Designing a nanobody against ribosomal protein bS6

An arginine, with a charged tip on a long, greasy stem, stands out among the strand residues at this site on small ribosomal subunit protein bS6 from a Eubacteriaceae bacterium. Every structure and outcome here is computed, with each change judged from a modelled interface rather than measured.

The target: MKAYETIFVLTPTSEEARIKEYIERISEIITSGGGSITEVNEWGKKRLAYEIAKKYKEGYFVLITFTADAKVLQELTRVYGITEDVLRHIIVEKQS

The starting nanobody: QVQLQESGGGLVQAGGSLRLSCAASGRISSYAHYAWFRQTPGKEREFVAAIFGDGDMTLYADSVKGRLTISRGNAKNTVSLQMNVLKPDDTAVYYCAAIEMIRGVLYTYWGQGTQVTVSS

The two are predicted to dock like this:
Amino acid sequence: MKAYETIFVLTPTSEEARIKEYIERISEIITSGGGSITEVNEWGKKRLAYEIAKKYKEGYFVLITFTADAKVLQELTRVYGITEDVLRHIIVEKQS
Amino acid sequence: QVQLQESGGGLVQAGGSLRLSCAASGRISSYAHYAWFRQTPGKEREFVAAIFGDGDMTLYADSVKGRLTISRGNAKNTVSLQMNVLKPDDTAVYYCAAIEMIRGVLYTYWGQGTQVTVSS
Repeated sequence: MKAYETIFVLTPTSEEARIKEYIERISEIITSGGGSITEVNEWGKKRLAYEIAKKYKEGYFVLITFTADAKVLQELTRVYGITEDVLRHIIVEKQS
Repeated sequence: QVQLQESGGGLVQAGGSLRLSCAASGRISSYAHYAWFRQTPGKEREFVAAIFGDGDMTLYADSVKGRLTISRGNAKNTVSLQMNVLKPDDTAVYYCAAIEMIRGVLYTYWGQGTQVTVSS
């Protein structure tokens, strides 16, 4: 188990209920895989410094800090990649 | 064995500017993502900015609202953080990170950090 931080950006047109549902899905992937959530921070809608190719000038930012193993990271990456509402994501290992 | 080297930190008065650089050496994908984080004593490391490996997308933390700009450098595997209108709250050690996925495995590489101090 190692500590990670992930930031993902959802489309700005996502409704509140859908945003909450996605956050729960990401959290369940982490916890069902034996990881744990340290913190969930919804940064909310923010202007992008660069317009994403799909015409979005804003995005909904969510930051999650968590512990997990490699299998969890593989599944997170897969789910991010197949979810149309996810504009961008990054996962970083929080080495001390 | 990827190694990152930051440079460009220092002491500057409030309102001033600095340009940080980060160069990755060793074998790293040309599609690696790069990010800057910062840390003050007693606080957790804070995301500042990222630039994606395809070279066309950047992300910024709200706390840096258009004052900081991440960009690619002239050399391959080099990124810069242009820091303008600096505030005392920007004082921190700034870390460069490079992120790549190789055969489904996530690798994160960190630099040693460069100190930025903004005096009032």

Numbering runs sequentially along each chain, without an antibody scheme. The arginine is the target's R88, and it begins salt-bridged to the binder's D54. The binder's CDR2 surrounds it, while CDR3 and the framework cover the stretch from I90 to Q95 on the target. Each step makes substitutions in the binder and is compared with the incumbent, the best design so far.

1. What follows from F to L at position 52 and M to F at position 57, both in CDR2? Prediction: binding is improved, and this becomes the incumbent. The smaller L52 keeps the target's R88 but gives up H89. F57 holds the target's I52 and R88, as methionine did, and adds L48. A broad ring plausibly covers this greasy patch better, though either substitution could be responsible.

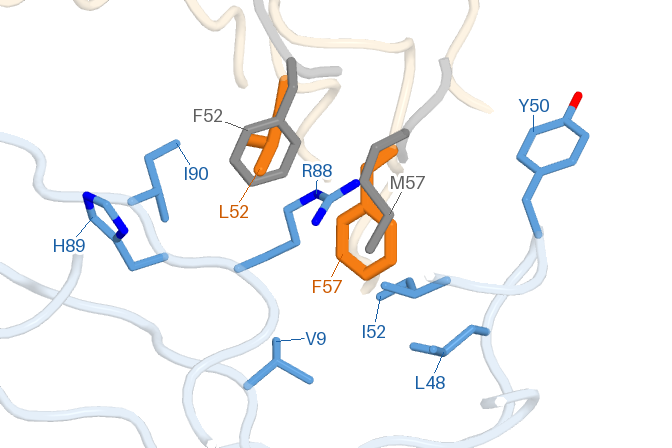
M to F at 57 and F to L at 52 near the target's L48, I52 and R88, with old side chains gray, new ones orange and target residues blue. Only one of the repeated predictions is pictured each time, with dashes for its possible hydrogen bonds; a bond that most other predictions lack is treated as absent in the text.

2. How does CDR2 take D to A at position 54 with L to V at position 59? Prediction: binding is reduced, so the incumbent stays. D54 by now only grazes the target's R88, and alanine makes no lasting contact. V59 keeps the target's F61 and adds I7, but the binder's L52 loses R88 and its D62 loses K46. Those losses may outweigh the gains.

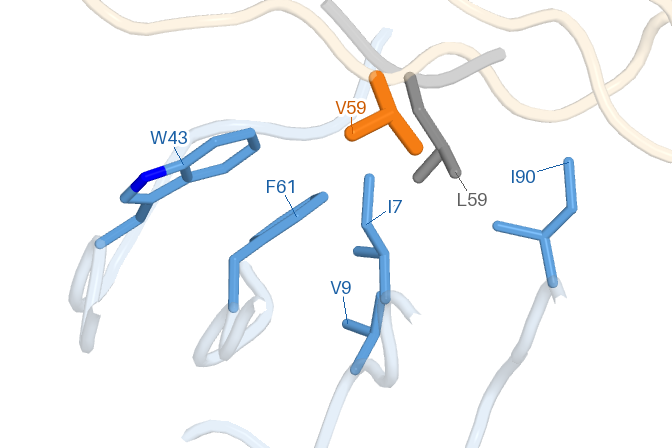
L to V at 59, with the target's I7, F61 and I90.

3. What about H to D at position 33 in CDR1 and M to Y at position 101 in CDR3? Prediction: improved binding, and both are carried forward. D33 rests against the target's I90, as histidine did. Y101 brushes the target's T77, H89 and I91, where methionine brushed only T77, and the framework's F37 gains the target's E5. These modest changes leave the cause unclear.

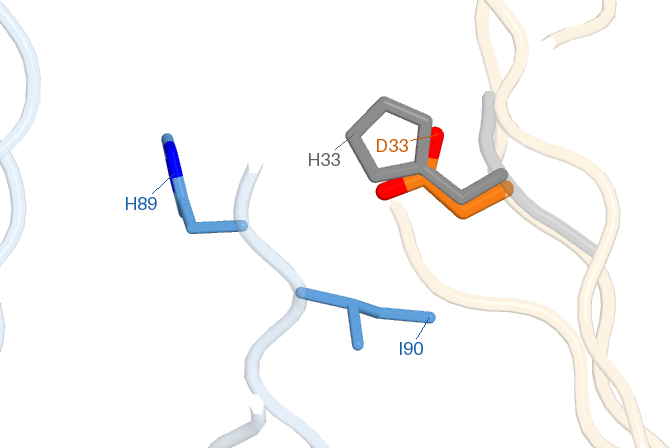
H to D at 33, beside the target's H89 and I90.

4. Suppose we try L to W at position 52 and Y to Q at position 101? Prediction: binding is reduced, and neither is kept. W52 retains leucine's current partners, the target's R88 and I90, and adds H89, including a backbone hydrogen bond. Q101 trades tyrosine's light contacts for a hydrogen bond to the target's T77, while the binder's F37 loses E5. New hydrogen bonds need not be a net gain, perhaps because they replace bonds to water.

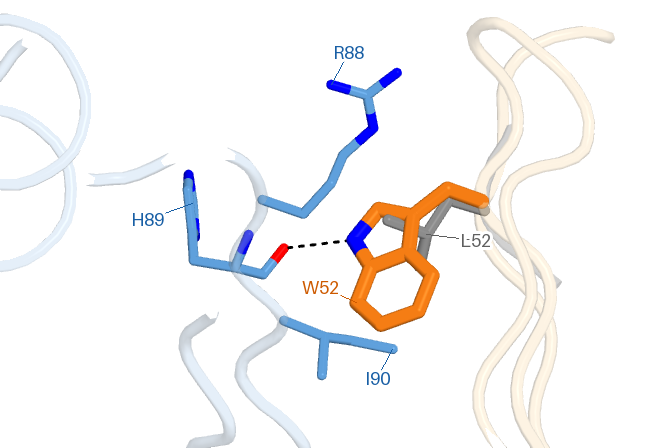
L to W at 52, with the target's R88, H89 and I90.

5. Where do L to M at position 52 and F to T at position 57 lead? Prediction: binding is greatly reduced. M52 keeps the target's R88 but drops I90. T57 hydrogen-bonds to R88 yet leaves the target's L48 and I52, which the ring covered. A small polar side chain seems a poor exchange for that hydrophobic cover.

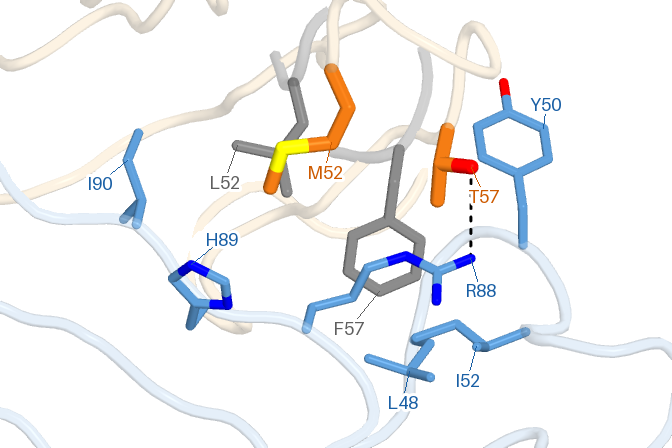
F to T at 57 and L to M at 52, near the target's L48, I52, R88 and I90.

6. What happens in CDR2 with A to V at position 50, D to F at position 56 and L to W at position 59? Prediction: a large reduction in binding. Locally all gain: V50 presses more firmly on the target's I90, F56 likewise on Y50, and W59 adds I7 and W43 to F61. But the binder's I99 loses I90 and its F37 loses E5, suggesting that the added bulk displaces neighbours.

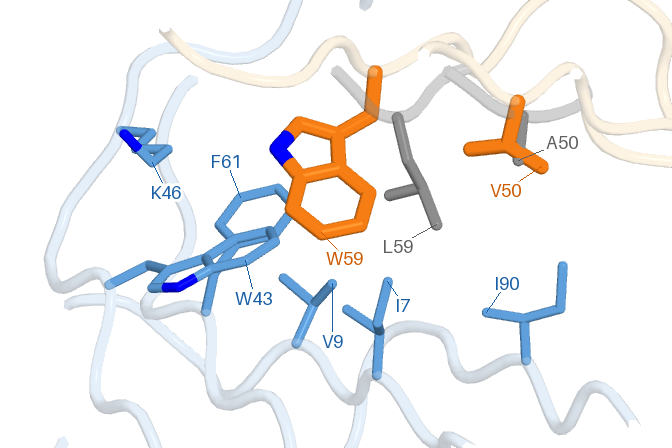
L to W at 59 and A to V at 50, with the target's I7, W43, F61 and I90.

7. What comes of F to M at position 57 with E to D at position 100 in CDR3? Prediction: binding is sharply reduced, and the complex cannot be placed reliably. The ring against the target's L48, I52 and R88 is gone, while E100 had no stable contact to lose. The starting design did dock with M57, so the collapse may also involve position 100 or the substitutions kept since.

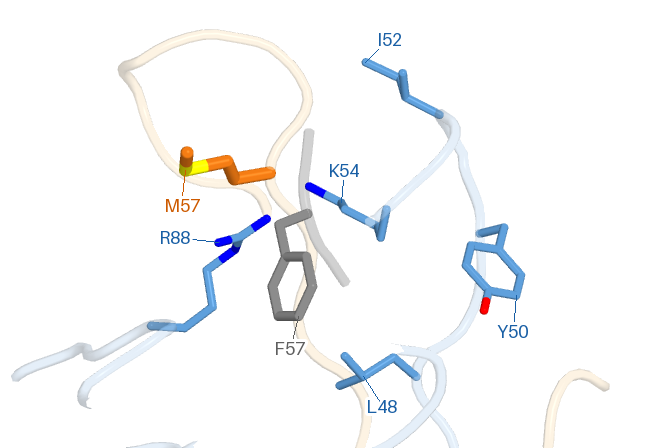
F to M at 57, near the target's L48, I52 and R88.

8. How does CDR3 respond to Y to F at position 101 and L to I at position 106? Prediction: binding is much reduced. F101 settles against the target's T77, while I106 keeps L73 and I91 but misses Y4. The binder's D33 and I99 both come away from the target's I90. Isoleucine branches nearer the backbone than leucine, which may cost it reach.

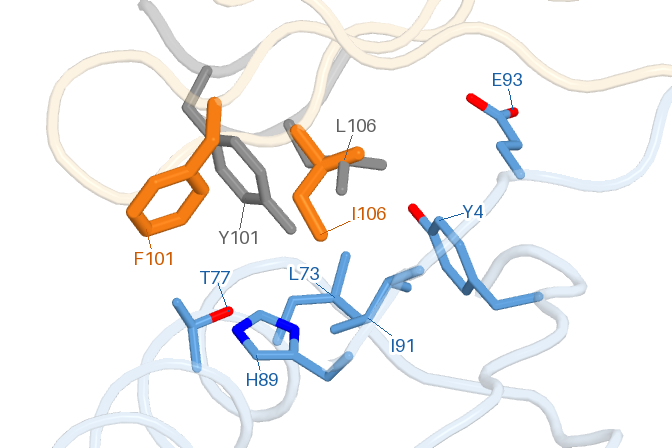
L to I at 106 and Y to F at 101, with the target's Y4, L73, T77 and I91.

9. Now what of D to W at position 56, T to M at position 58 and L to Y at position 106? Prediction: binding is reduced by a wide margin. W56 and M58 turn glancing contacts with the target's Y50 and A49 into firm ones. Y106 hydrogen-bonds to the target's T77 and H89 but loses Y4, and the binder's D33 and I99 again leave I90. Gains at the rim apparently do not repay losses at the centre.

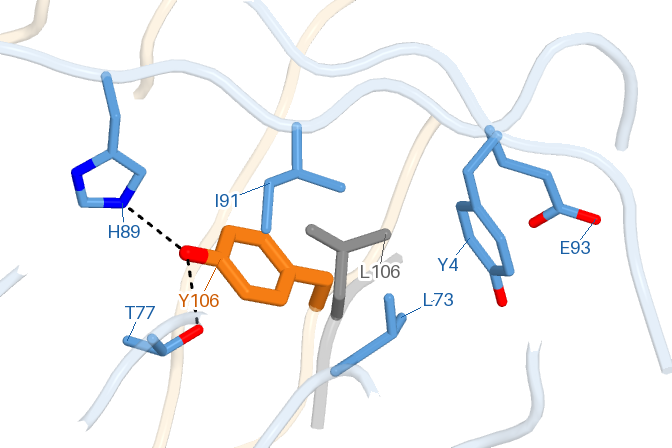
L to Y at 106, with the target's Y4, T77 and H89.

10. What is the effect of D to E at position 33 and D to S at position 56? Prediction: greatly reduced binding. E33 merely skims the target's H89 and I90, where aspartate sat against I90. S56 swaps a faint contact with the target's Y50 for faint ones with I52 and R88, and the binder's F37 loses E5. Such small shifts do not explain so large a drop.

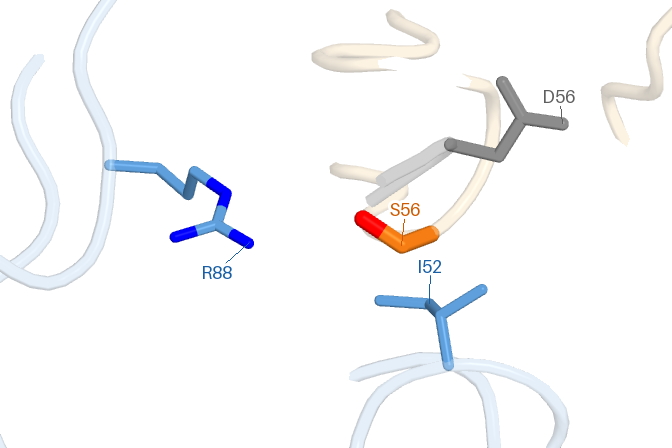
D to S at 56, with the target's I52 and R88, the old binder laid onto the new pose.

11. What do A to L at position 50 and F to S at position 57 bring? Prediction: binding is severely reduced, with no dependable binding geometry. A50 lay just within reach of the target's I90, so leucine may crowd it. Serine is presumably too small and polar to replace the ring over the target's L48 and I52.

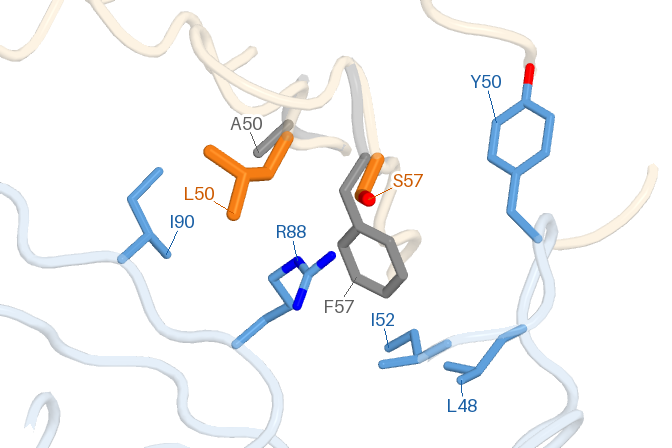
F to S at 57 and A to L at 50 near the target's L48, I52 and I90, laid onto the earlier design's pose.

12. How do we fare with A to I at position 35 in CDR1, D to I at position 56 and T to K at position 108 in CDR3? Prediction: a steep reduction in binding, and the docking is uncertain. A35 and D56 made only light contact with the target's I90 and Y50, while T108 hydrogen-bonded to the backbone of its E93. Crowding near I90 or loss of that bond could each contribute.

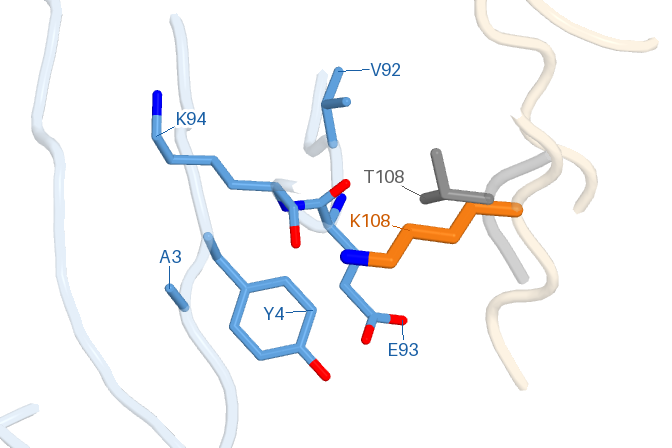
T to K at 108 near the target's V92, E93 and K94, laid onto the earlier design's pose.

13. And A to M at position 50 with Y to H at position 101? Prediction: binding is strongly reduced. M50 leans on the target's I90, H101 retains only a slight touch on T77, and the binder's F37 loses E5. Valine, leucine and methionine at 50 have all accompanied large drops, hinting at limited room, though none is tested alone.

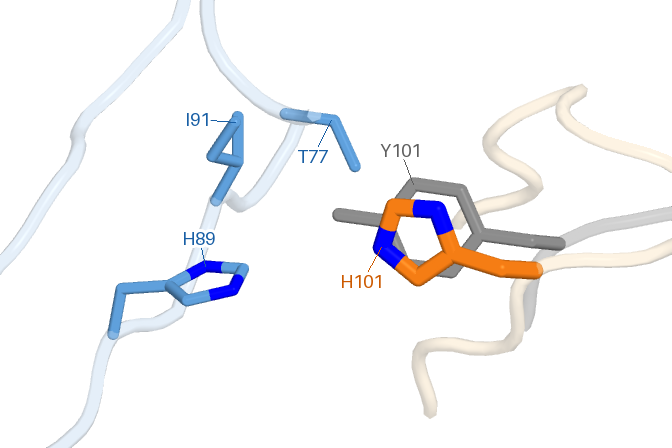
Y to H at 101, with the target's T77, H89 and I91.

14. What results from L to I at position 52 and L to W at position 59? Prediction: binding is again greatly reduced. I52 of the binder keeps the target's R88 but loses I90. W59 spreads from the target's F61 to I7 and I90, while the binder's F37 loses E5. As in step 6, the rigid indole may be awkward to accommodate despite its wider contact.

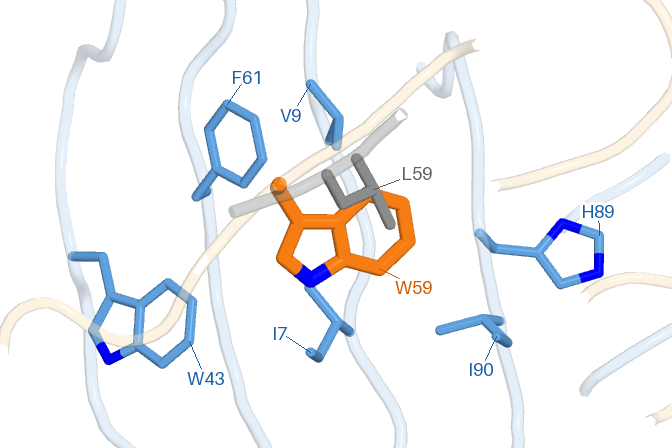
L to W at 59, with the target's I7, F61 and I90.

15. What happens with D to E at position 54, T to L at position 58 and L to M at position 59? Prediction: binding is greatly improved, giving a new incumbent. D54 had no consistent contact, whereas the longer E54 lies along the target's R88 and forms a salt bridge. L58 sits firmly on the target's A49. M59 extends from the target's F61 to I7, H89 and I90, and the binder's F57 gains F61. Flexible methionine may fill this space without displacing neighbours, but the credit belongs to the set.

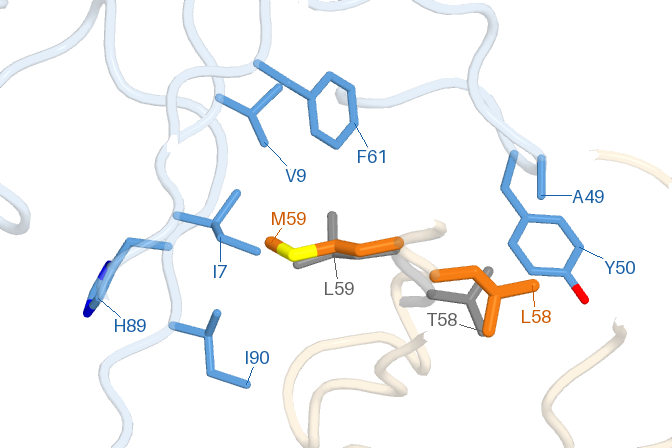
L to M at 59 and T to L at 58, with the target's I7, A49, F61 and I90.

16. What about A to I at position 35, L to I at position 106 and T to A at position 108? Prediction: binding is heavily reduced, and no trustworthy arrangement emerges. Alanine lacks the hydroxyl with which T108 probably bonds to the target's E93 backbone. I106 missed the target's Y4 in step 8, and I35 may crowd I90. Their effects cannot be separated.

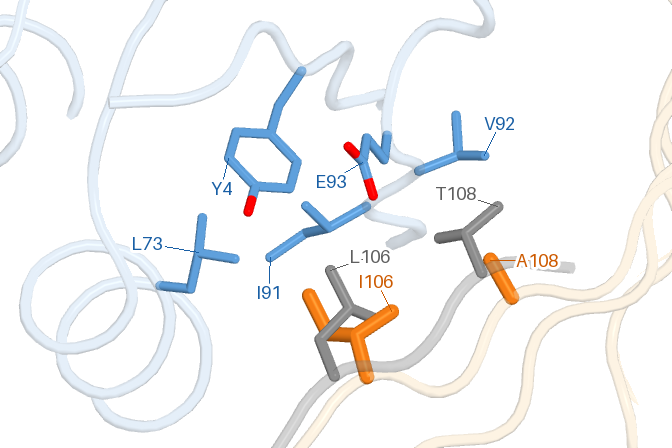
L to I at 106 and T to A at 108, with the target's Y4, L73, I91 and E93.

17. How do E to W at position 54 and L to R at position 58 turn out? Prediction: binding is reduced, and the incumbent stands. W54 still lies against the target's R88 but cannot form the salt bridge. R58 gives up the target's A49 and finds no steady partner. Either loss could account for the decline.

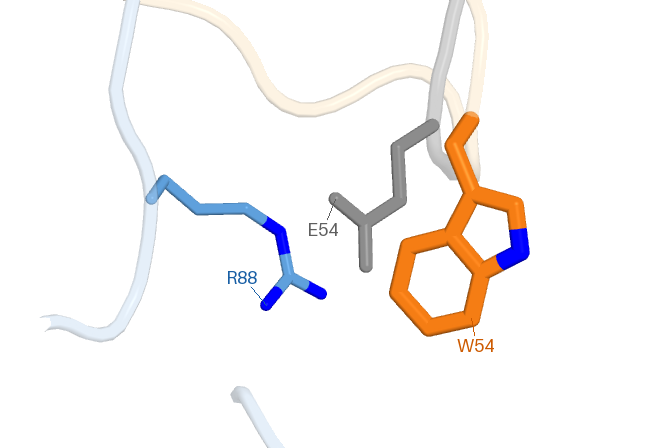
E to W at 54, beside the target's R88.

The best design overall comes from step 15 and carries the substitutions of steps 1, 3 and 15. Its modelled interface is confident, and its predicted binding is greatly improved over the start.

Its sequence: QVQLQESGGGLVQAGGSLRLSCAASGRISSYADYAWFRQTPGKEREFVAAILGEGDFLMYADSVKGRLTISRGNAKNTVSLQMNVLKPDDTAVYYCAAIEYIRGVLYTYWGQGTQVTVSS

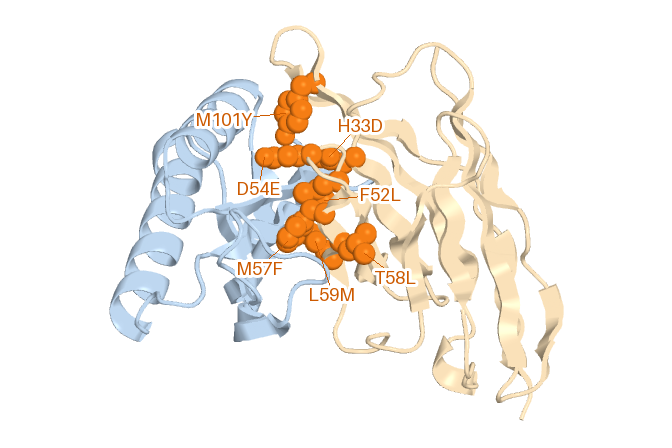
The whole final complex, with the target pale blue, the binder pale orange and side chains that differ from the start as orange spheres.

What does this target want? Since substitutions always come in groups, each preference is an inference. Around the target's R88, the predictions favor leucine at binder position 52, an acid long enough for a salt bridge at 54, and phenylalanine at 57, which also covers the target's V9, L48, I52 and F61. They favor leucine at 58 against the target's A49, and flexible methionine at 59 across I7, F61, H89 and I90.

Elsewhere, the favored design keeps its D33 and I99 on the target's I90, its L106 against Y4, L73 and I91, and its T108 and W110 bonded to the E93 backbone. The framework contributes too, with F37 on the target's E5, V92 and K94, F47 on I7 and W43, and D62 paired with K46.

The predictions argue against enlarging the binder's alanines at 35 and 50, small polar residues at 57 and tryptophan at 59. They also favor leaving D56 and Y101 alone, although the contacts do not show why. Above all, they discourage buying a new contact or hydrogen bond at the cost of the existing fit around the target's R88 and I90.